A tyrosine sits in a loop of our target, an archaeal Lrp/AsnC family transcriptional regulator, offering both a ring to lean on and a hydroxyl for hydrogen bonding. Acidic residues follow it, and a partly hydrophobic helix lies nearby.

The target sequence: MMTMGSDMEQALTALYGEDQVAAVITLKVDTKEADRIATEIAKFDVVYDVYLVTGDTDIVAKARFKNYKGLKDFVLSSLAPISGIKDTKTLMVVTTYKEGGQSRAQS

The starting antibody Fv: VH: EVQLVESGGGLVQPGGSLRLSCSASGFIFSHYQMHWVRQVPGKGLVWISFTDDIVLPLAYADSVRGRFIISRDNAKNTLYLEMNNLRGEDTAVYYCARKEDGLDDWGQGTLVTVSS VL: DIQLTQSPDSLAVSLGERATINCKSSQSLLGSKSGRNFLNWYQQRPGQPPRLLIHWASTRASGVPDRFSGSGFGTDFTLTITSLQAEDVAIYYCQQSRALPLTFGQGTKLEIK

The two are predicted to dock like this:
């Protein structure tokens, strides 16, 4: 897919300046801790989806934040302290095309 | 108190290389996006590059490649700029800066002079 | 790239008076989600690094006196300095953070008349 061009959220609005950021967070965890960790993550109000998955990661969570500071604080202050997490990768959402089975209008 | 101190500037011949350092203190270094900006003496400000460790960048956000390479060592609270194949037009004061809502905190700068 | 053009290039203003510096952007700096204009102002006194004065067009950075104010929308922005003081002699730069690369205006030199 061609990028949204130079628009790439205008370089994620000059490196994370816009409001209403969404992220997909992938976590590698100790296998025996996976259910506990997923349950803990599901309790955060910013998190709206959590899945145990197969493949190169163990847990995939989807979360929304007021802004990048909120995302950063969540990753560093809420997720990092959870015991049993081996690795966390945070992917900022550039554009949402469909969510919860609902298409999103282009703007 | 946020403090940023650049070092490693100096006189270098065209085609040479130089590595700048920016020592940071007064904040949790790994939590912040860091930038390099340069200024030719008597002239305006030119942004060079950035680095961030929290969010994986998109397709065009790989480090600017070519002659300059930005990097950081979070264990040492230090930002680096590796400058290769230097040219006369690279003569400038080089600043590191910490980004919050703007480029909120700046170091004093380090002068790089590229001359025969 | 987004180009920023300041006017005037230089100005001289009497102590205690008002200075006005304009910045025009080649593209809108408005963020549609936040409603913010991603335009910053910096002061650079002789021999010193730049100092952030204003971010998001009109929000003063910590420690910046009330006599500095910013305004504007979209492509047109203004820095206003009231009650001008001797320490305000500097070059002032606007800078956009709407898109990469980050870019600066050419600067406006402020002198005491």
């Amino acid at each position: 897919m061609m990028t949204m061009g130079s628009d790439m959220e205008q370089a994620l609005t000059a490196l994370y300046g816009e409001d209403q950021v969404a992220a997909v967070i992938t976590l590698k965890v100790d296998t025996k801790e996976a259910d506990r960790i997923a349950t803990e993550i599901a309790k955060f109000d910013v998190v709206y989806d959590v899945y145990l998955v197969t493949g190169d990661t163990d847990i995939v969570a989807k979360a929304r934040f007021k802004n990048y500071k909120g995302l950063k604080d969540f990753v560093l202050s809420s997720l990092a302290p959870i015991s049993g997490i081996k690795d966390t990768k945070t992917l900022m959402v550039v554009t949402t095309y469909k969510e919860g089975g609902q298409s999103r209008a282009q703007s | 108190e946020v403090q940023l101190v650049e070092s490693g500037g100096g006189l270098v011949q065209p085609g040479g290389s130089l590595r700048l350092s920016c020592s940071a203190s007064g904040f949790i270094f790994s939590h912040y996006q860091m930038h390099w900006v340069r200024q030719v003496p008597g002239k305006g400000l030119v942004w060079i590059s950035f680095t961030d460790d929290i969010v994986l960048p998109l397709a065009y956000a790989d480090s600017v490649r070519g002659r300059f390479i930005i990097s950081r060592d979070n264990a040492k609270n230090t930002l680096y700029l590796e400058m290769n194949n230097l040219r006369g037009e690279d003569t400038a004061v080089y600043y590191c800066a910490r980004k919050e809502d703007g480029l909120d905190d700046w170091g004093q700068g380090t002068l790089v002079t590229v001359s025969s | 790239d987004i180009q920023l053009t300041q006017s005037p290039d230089s100005l001289a203003v009497s102590l205690g008076e008002r200075a006005t510096i304009n910045c025009k952007s080649s593209q809108s700096l408005l963020g549609s989600k936040s409603g913010r204009n991603f335009l910053n102002w910096y002061q650079q006194r002789p021999g010193q690094p730049p100092r952030l004065l204003i971010h998001w067009a009109s929000t003063r950075a910590s420690g910046v006196p009330d006599r500095f104010s910013g305004s504007g929308f979209g492509t047109d922005f203004t820095l206003t300095i009231t009650s001008l003081q001797a320490e305000d002699v500097a070059i002032y730069y606007c800078q956009q953070s709407r898109a990469l690369p980050l870019t600066f205006g050419q600067g406006t030199k402020l002198e005491i008349k």

Every structure here is computed, and every change in binding is a prediction rather than a measurement. Numbering runs sequentially along each chain. Binder residues and replacements are marked VH or VL; unmarked residues are the target's.

What happens with VH Y32D and L56I plus VL R36Y and A99L? VH Tyr32 grazes Lys72, and VH Leu56 pairs backbones with Thr90. VL Arg36 forms a salt bridge with Asp19, and VL Ala99 meets Gln10. The variant ranks far worse, with no reliable pose. Losing the charge pair may contribute.

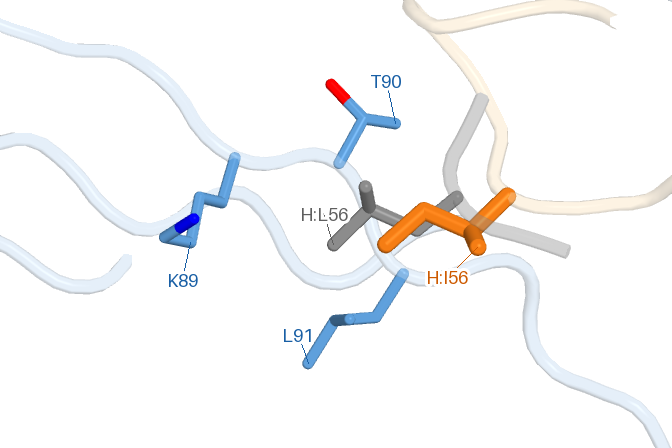
VH L56I beside Lys89, Thr90 and Leu91, with the old side chain gray, the new one orange and target residues blue. The close-ups each come from a single predicted structure, whose polar contacts are dashed; the discussion ignores those that don't recur across predictions.

What about VL G31V alone, where the glycine only brushes Glu18? It is predicted to be very harmful, and the binder cannot be placed with confidence. Glycine permits backbone shapes that valine resists, so the loop facing Glu18 may need that freedom.

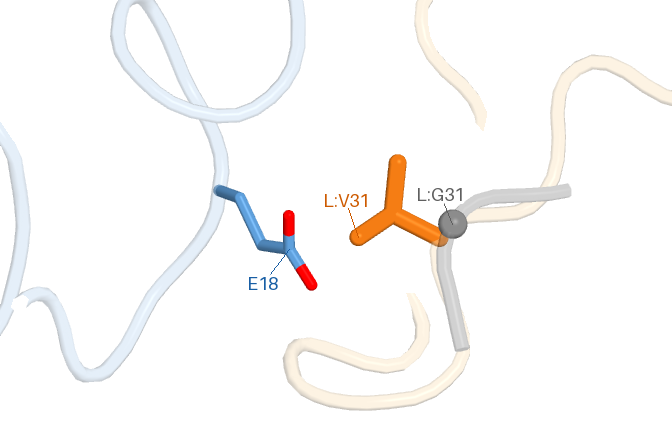
VL G31V near Glu18.

How do VL S32A, F38L, A99G and L100F fare together? VL Ser32 makes a backbone hydrogen bond to Glu18, VL Phe38 covers Thr13, Gly17 and Glu18, VL Ala99 meets Gln10, and VL Leu100 touches Ala11 and Leu15. The modelled interface deteriorates sharply. No dependable pose remains, though reshaping several snug contacts could explain it.

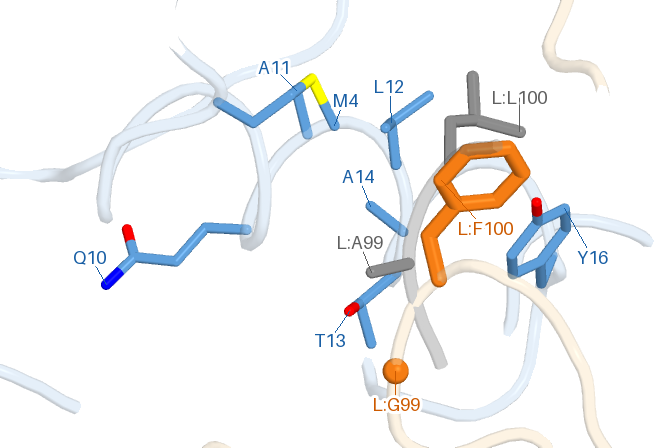
VL L100F and A99G near Gln10, Ala11 and Ala14.

Where do VH Y32R and I54L with VL K33A and S97I lead? VH Tyr32 skims Lys72, and VH Ile54 rests against Tyr68 and Leu76. VL Lys33 lies along Glu18, bonding through its backbone, while VL Ser97 skims Thr13 and Ala14. The result is far inferior by the score, its pose uncertain. Removing a positive charge beside Glu18 is one suspect.

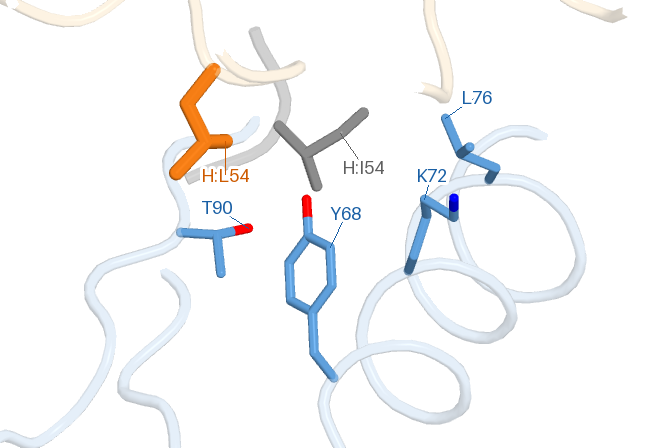
VH I54L, overlaid on the earlier pose, near Tyr68, Lys72 and Leu76.

And VH D52L with VL G31S, K33A and R98K? VH Asp52 touches Tyr16 and hydrogen-bonds to Tyr68, VL Gly31 and VL Lys33 face Glu18, and VL Arg98 leans on Gln10. This is expected to hurt badly, and no trustworthy pose emerges. Leucine cannot make the aspartate's hydrogen bond, but that is only one candidate cause.

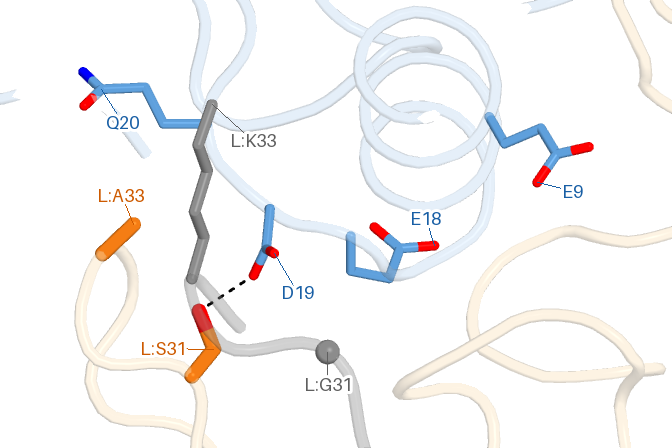
VL K33A and G31S near Glu18, Asp19 and Gln20.

What does VL K33Y do by itself, exchanging the lysine along Glu18 for a ring? It ranks worse, leaving the placement in doubt. A flexible, positive side chain probably suits this acidic loop better.

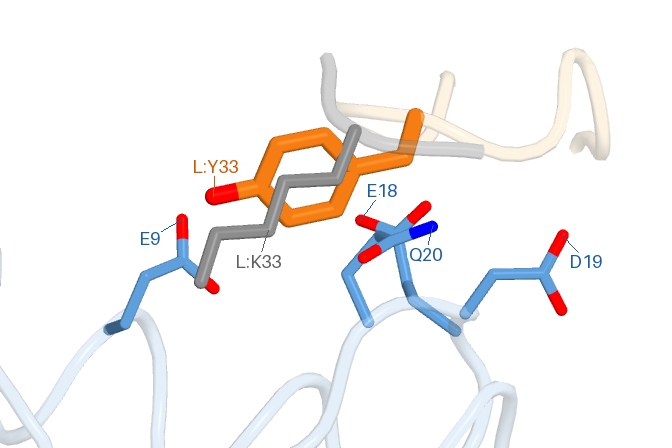
VL K33Y near Glu18, Asp19 and Gln20.

What follows from VH Q33P, L56P and D101E with VL F38L? VH Gln33 touches Leu15 and Tyr16, VH Leu56 pairs with Thr90, VH Asp101 has no lasting contact, and VL Phe38 covers Gly17 and its neighbours. The combination is predicted to be very harmful, without a settled pose. Proline lacks a backbone NH, which could disturb the Thr90 pairing.

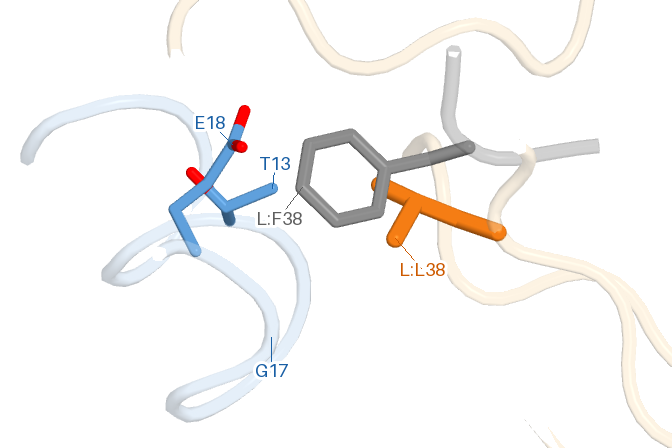
VL F38L beside Thr13, Gly17 and Glu18.

Suppose we make VL S32D, R36G, F38M and A99L? The original residues meet Glu18, Asp19, Gly17 and Gln10, respectively. The modelled interface deteriorates greatly, and its geometry is unresolved. Adding an acid while removing an arginine plausibly repels the acidic loop.

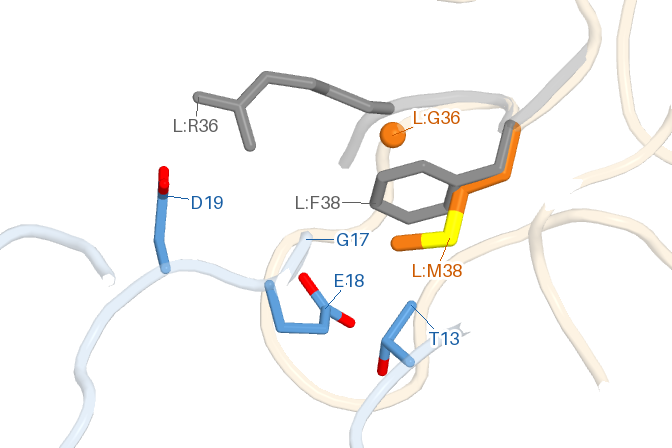
VL F38M and R36G, overlaid on the earlier pose, near Gly17, Glu18 and Asp19.

How about VH Y32S, F50N, D52A and I54Q? VH Tyr32 grazes Lys72, VH Phe50 touches Leu15, VH Asp52 bonds to Tyr68, and VH Ile54 contacts Tyr68 and Leu76. This set ranks far worse and yields no credible pose. Polar amides are probably poor partners for the target's leucines.

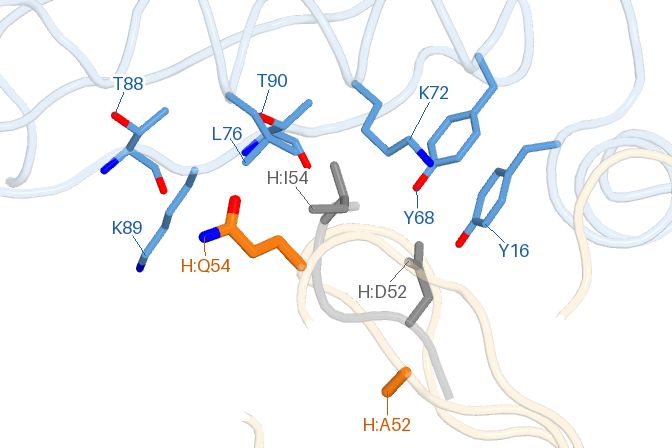
VH I54Q and D52A, overlaid on the earlier pose, near Tyr16, Tyr68 and Leu76.

What comes of VH F29V, at a position with no persistent target contact? It is superior by the score and is carried forward as the best design so far. The valine makes no steady contact either, so contacts do not explain the gain; an effect on loop shape is possible.

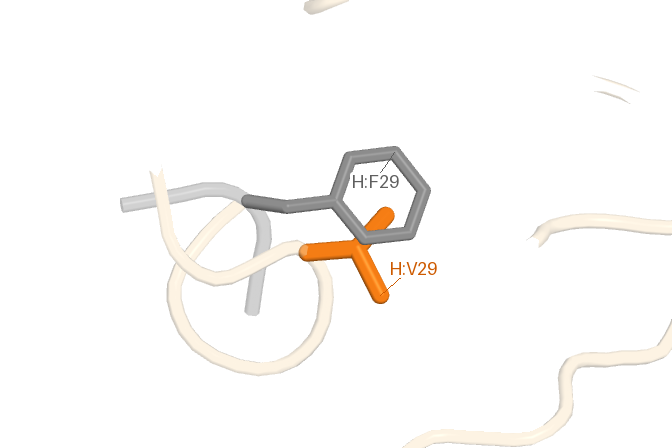
VH F29V, with no target residue close enough to draw.

What if we add VH H31W, D52Y and L56F with VL G31H? VH His31 bonds through its backbone to Lys72 and touches Leu76, VH Asp52 now only brushes Tyr16 and Tyr68, VH Leu56 pairs with Thr90, and VL Gly31 grazes Glu18. These are expected to hurt greatly, and no firm pose is found. Every side chain grows, so crowding seems likely.

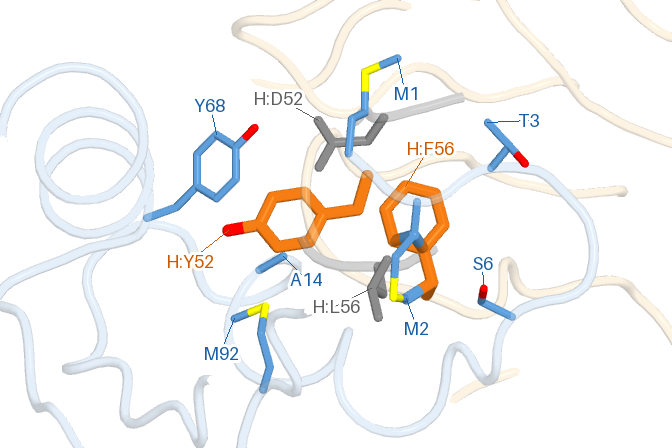
VH L56F and D52Y near Met2, Tyr68 and Met92.

How do VH V55I and L56I with VL G31N and L100Y compare? VH Val55 nestles against Tyr16 and Met92, VH Leu56 against Lys89 and Leu91, and VL Leu100 against Ala11 and Leu15; VL Gly31 skims Glu18. The variant is far inferior by the score, with an unreliable pose. Losing that glycine may again matter.

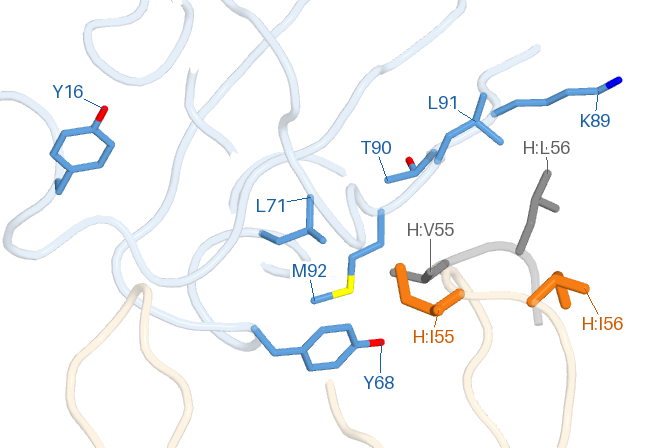
VH V55I and L56I near Tyr16, Thr90 and Met92.

What do VH Q33P, L56N and P57M with VL R98L bring? VH Gln33 touches Tyr16 and now bonds to the Leu15 backbone, VH Leu56 pairs with Thr90, VH Pro57 has no regular partner, and VL Arg98 meets Gln10. The modelled interface improves, and this becomes the best design so far.

VH Pro33 now lies against Tyr68, VH Met57 reaches Met2 and Tyr16, and VL Leu98 forms a backbone-to-backbone hydrogen bond with Ala14. VH Asn56 gives up the strand contacts, and VL Ala99 loses its hold on Gln10. Meanwhile VH Phe50 gains contact with Tyr16, VH Asp52 with Tyr68, and VH Val55 with Leu71. Closer packing around the tyrosines may outweigh the losses, though no single replacement can be credited.

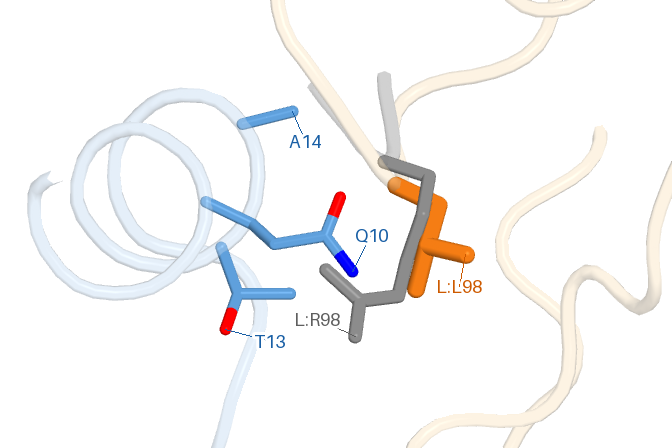
VL R98L near Gln10, Thr13 and Ala14.

From here, what of VH D52F and I54E with VL S32H and A99V? VH Asp52 now hydrogen-bonds to both Tyr16 and Tyr68, and VH Ile54 lies along Lys72, Val75 and Leu76. VL Ser32 bonds to Glu18, and VL Ala99 grazes Gln10 and Ala14. The design ranks far worse, with no convincing pose. Losing the tyrosine bonds and putting charge against hydrophobic helix residues could both be costly.

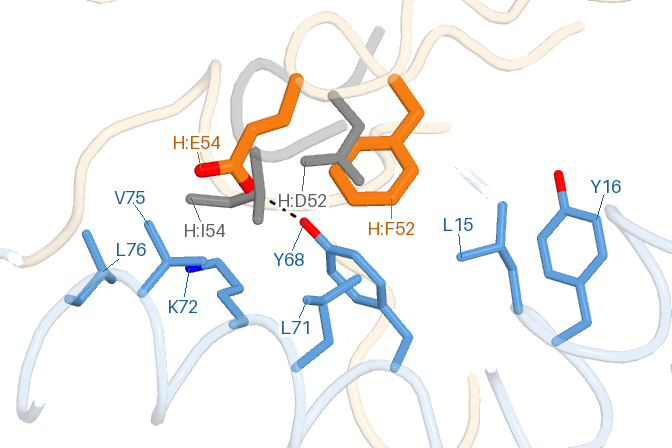
VH I54E and D52F near Tyr16, Tyr68, Val75 and Leu76.

And VH M57F with VL S34N, F38L and S97A? VH Met57 touches Met2 and Tyr16, VL Ser34 bonds to Glu18, VL Phe38 covers Thr13, Gly17 and Glu18, and VL Ser97 skims Thr13 and Ala14. Together they are predicted to be harmless but no improvement, and are not kept. VH Phe57 shifts to Met8 and Leu15, VL Asn34 bonds to Gly17 and Glu18, and VL Leu38 and VL Ala97 make only glancing contact. Gains and losses may cancel.

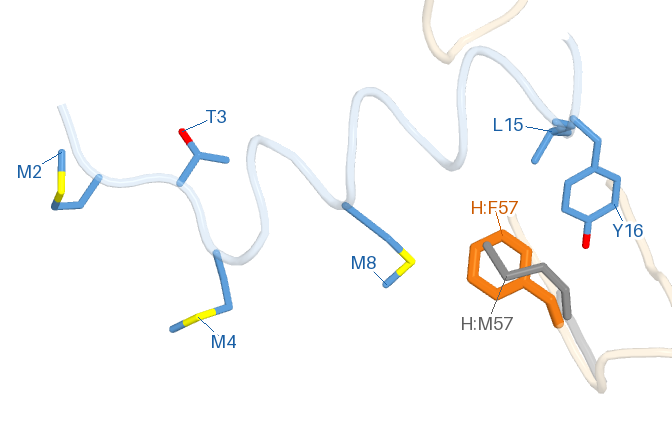
VH M57F near Met2, Met8, Leu15 and Tyr16.

What happens under VH D52R and I54L with VL S34D and S97Y? VH Asp52 holds both tyrosines, VH Ile54 meets the helix, VL Ser34 contacts Glu18 and Asp19, and VL Ser97 brushes Ala14. The modelled interface deteriorates severely, leaving no pose to trust. Arginine may crowd the tyrosines, and the new aspartate may repel the acidic loop.

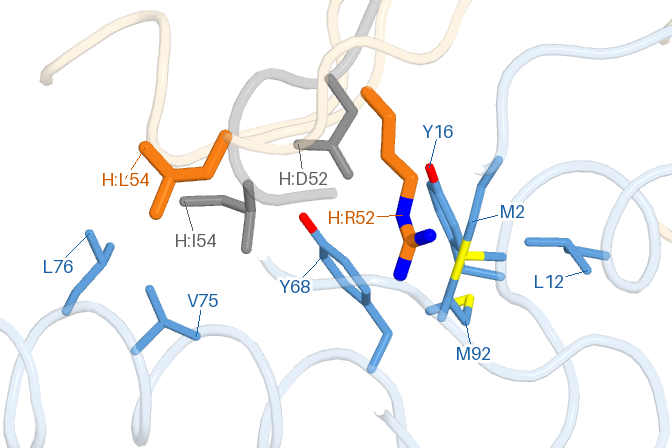
VH D52R and I54L, overlaid on the earlier pose, near Tyr16, Tyr68 and Leu76.

How do VH D52Y and VL K33R, F38V and L102Y turn out? VH Asp52 bonds to the tyrosines, VL Lys33 flanks Glu18, VL Phe38 covers Gly17, and VL Leu102 grazes Ala14. They are expected to hurt substantially, and the pose is indeterminate. Every variant replacing VH Asp52 has ranked far worse, although it was never replaced alone.

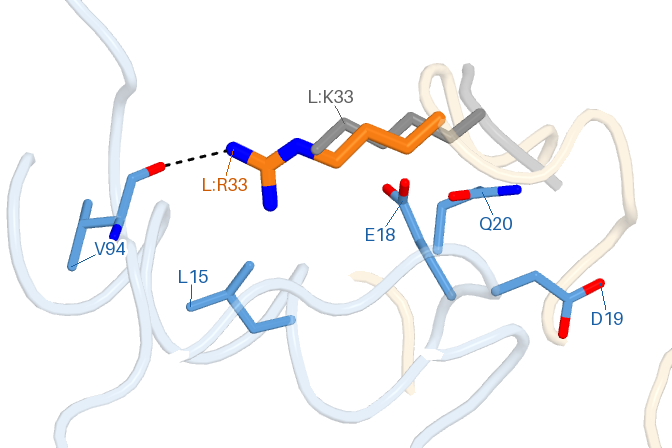
VL K33R near Glu18, Asp19 and Gln20.

The best design overall therefore carries VH F29V, Q33P, L56N and P57M with VL R98L. It ranks far better than the start, with a moderately confident predicted interface.

Its sequence: VH: EVQLVESGGGLVQPGGSLRLSCSASGFIVSHYPMHWVRQVPGKGLVWISFTDDIVNMLAYADSVRGRFIISRDNAKNTLYLEMNNLRGEDTAVYYCARKEDGLDDWGQGTLVTVSS VL: DIQLTQSPDSLAVSLGERATINCKSSQSLLGSKSGRNFLNWYQQRPGQPPRLLIHWASTRASGVPDRFSGSGFGTDFTLTITSLQAEDVAIYYCQQSLALPLTFGQGTKLEIK

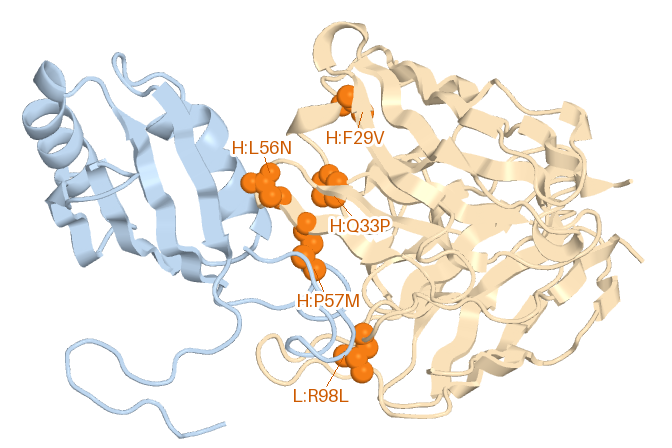
The final complex, target pale blue and binder pale orange, with side chains that differ from the start as orange spheres.

So what does this target want? Around Tyr16 and Tyr68, the predictions favor a small hydrogen-bond acceptor, VH Asp52, amid the nonpolar VH Pro33, Phe50, Val55 and Met57. They favor aliphatic partners for the hydrophobic patches: VH Ile54 on Val75 and Leu76, and VL Leu100 on Ala11 and Leu15. Backbone hydrogen bonds from VH His31 to Lys72 and VL Leu98 to Ala14 add anchors, while the Thr90 pairing appears dispensable.

At Glu18 and Asp19, they favor backbone bonds from VL Ser32, Lys33 and Ser34, with glycine just before them and a small polar side chain at VL 34. The clearest things to avoid are valine at VL 31 and tyrosine at VL 33, each tested alone. On evidence from combined replacements only, the predictions also disfavor bulk at VH 52, polar groups at VH 54, and new acids facing the acidic loop.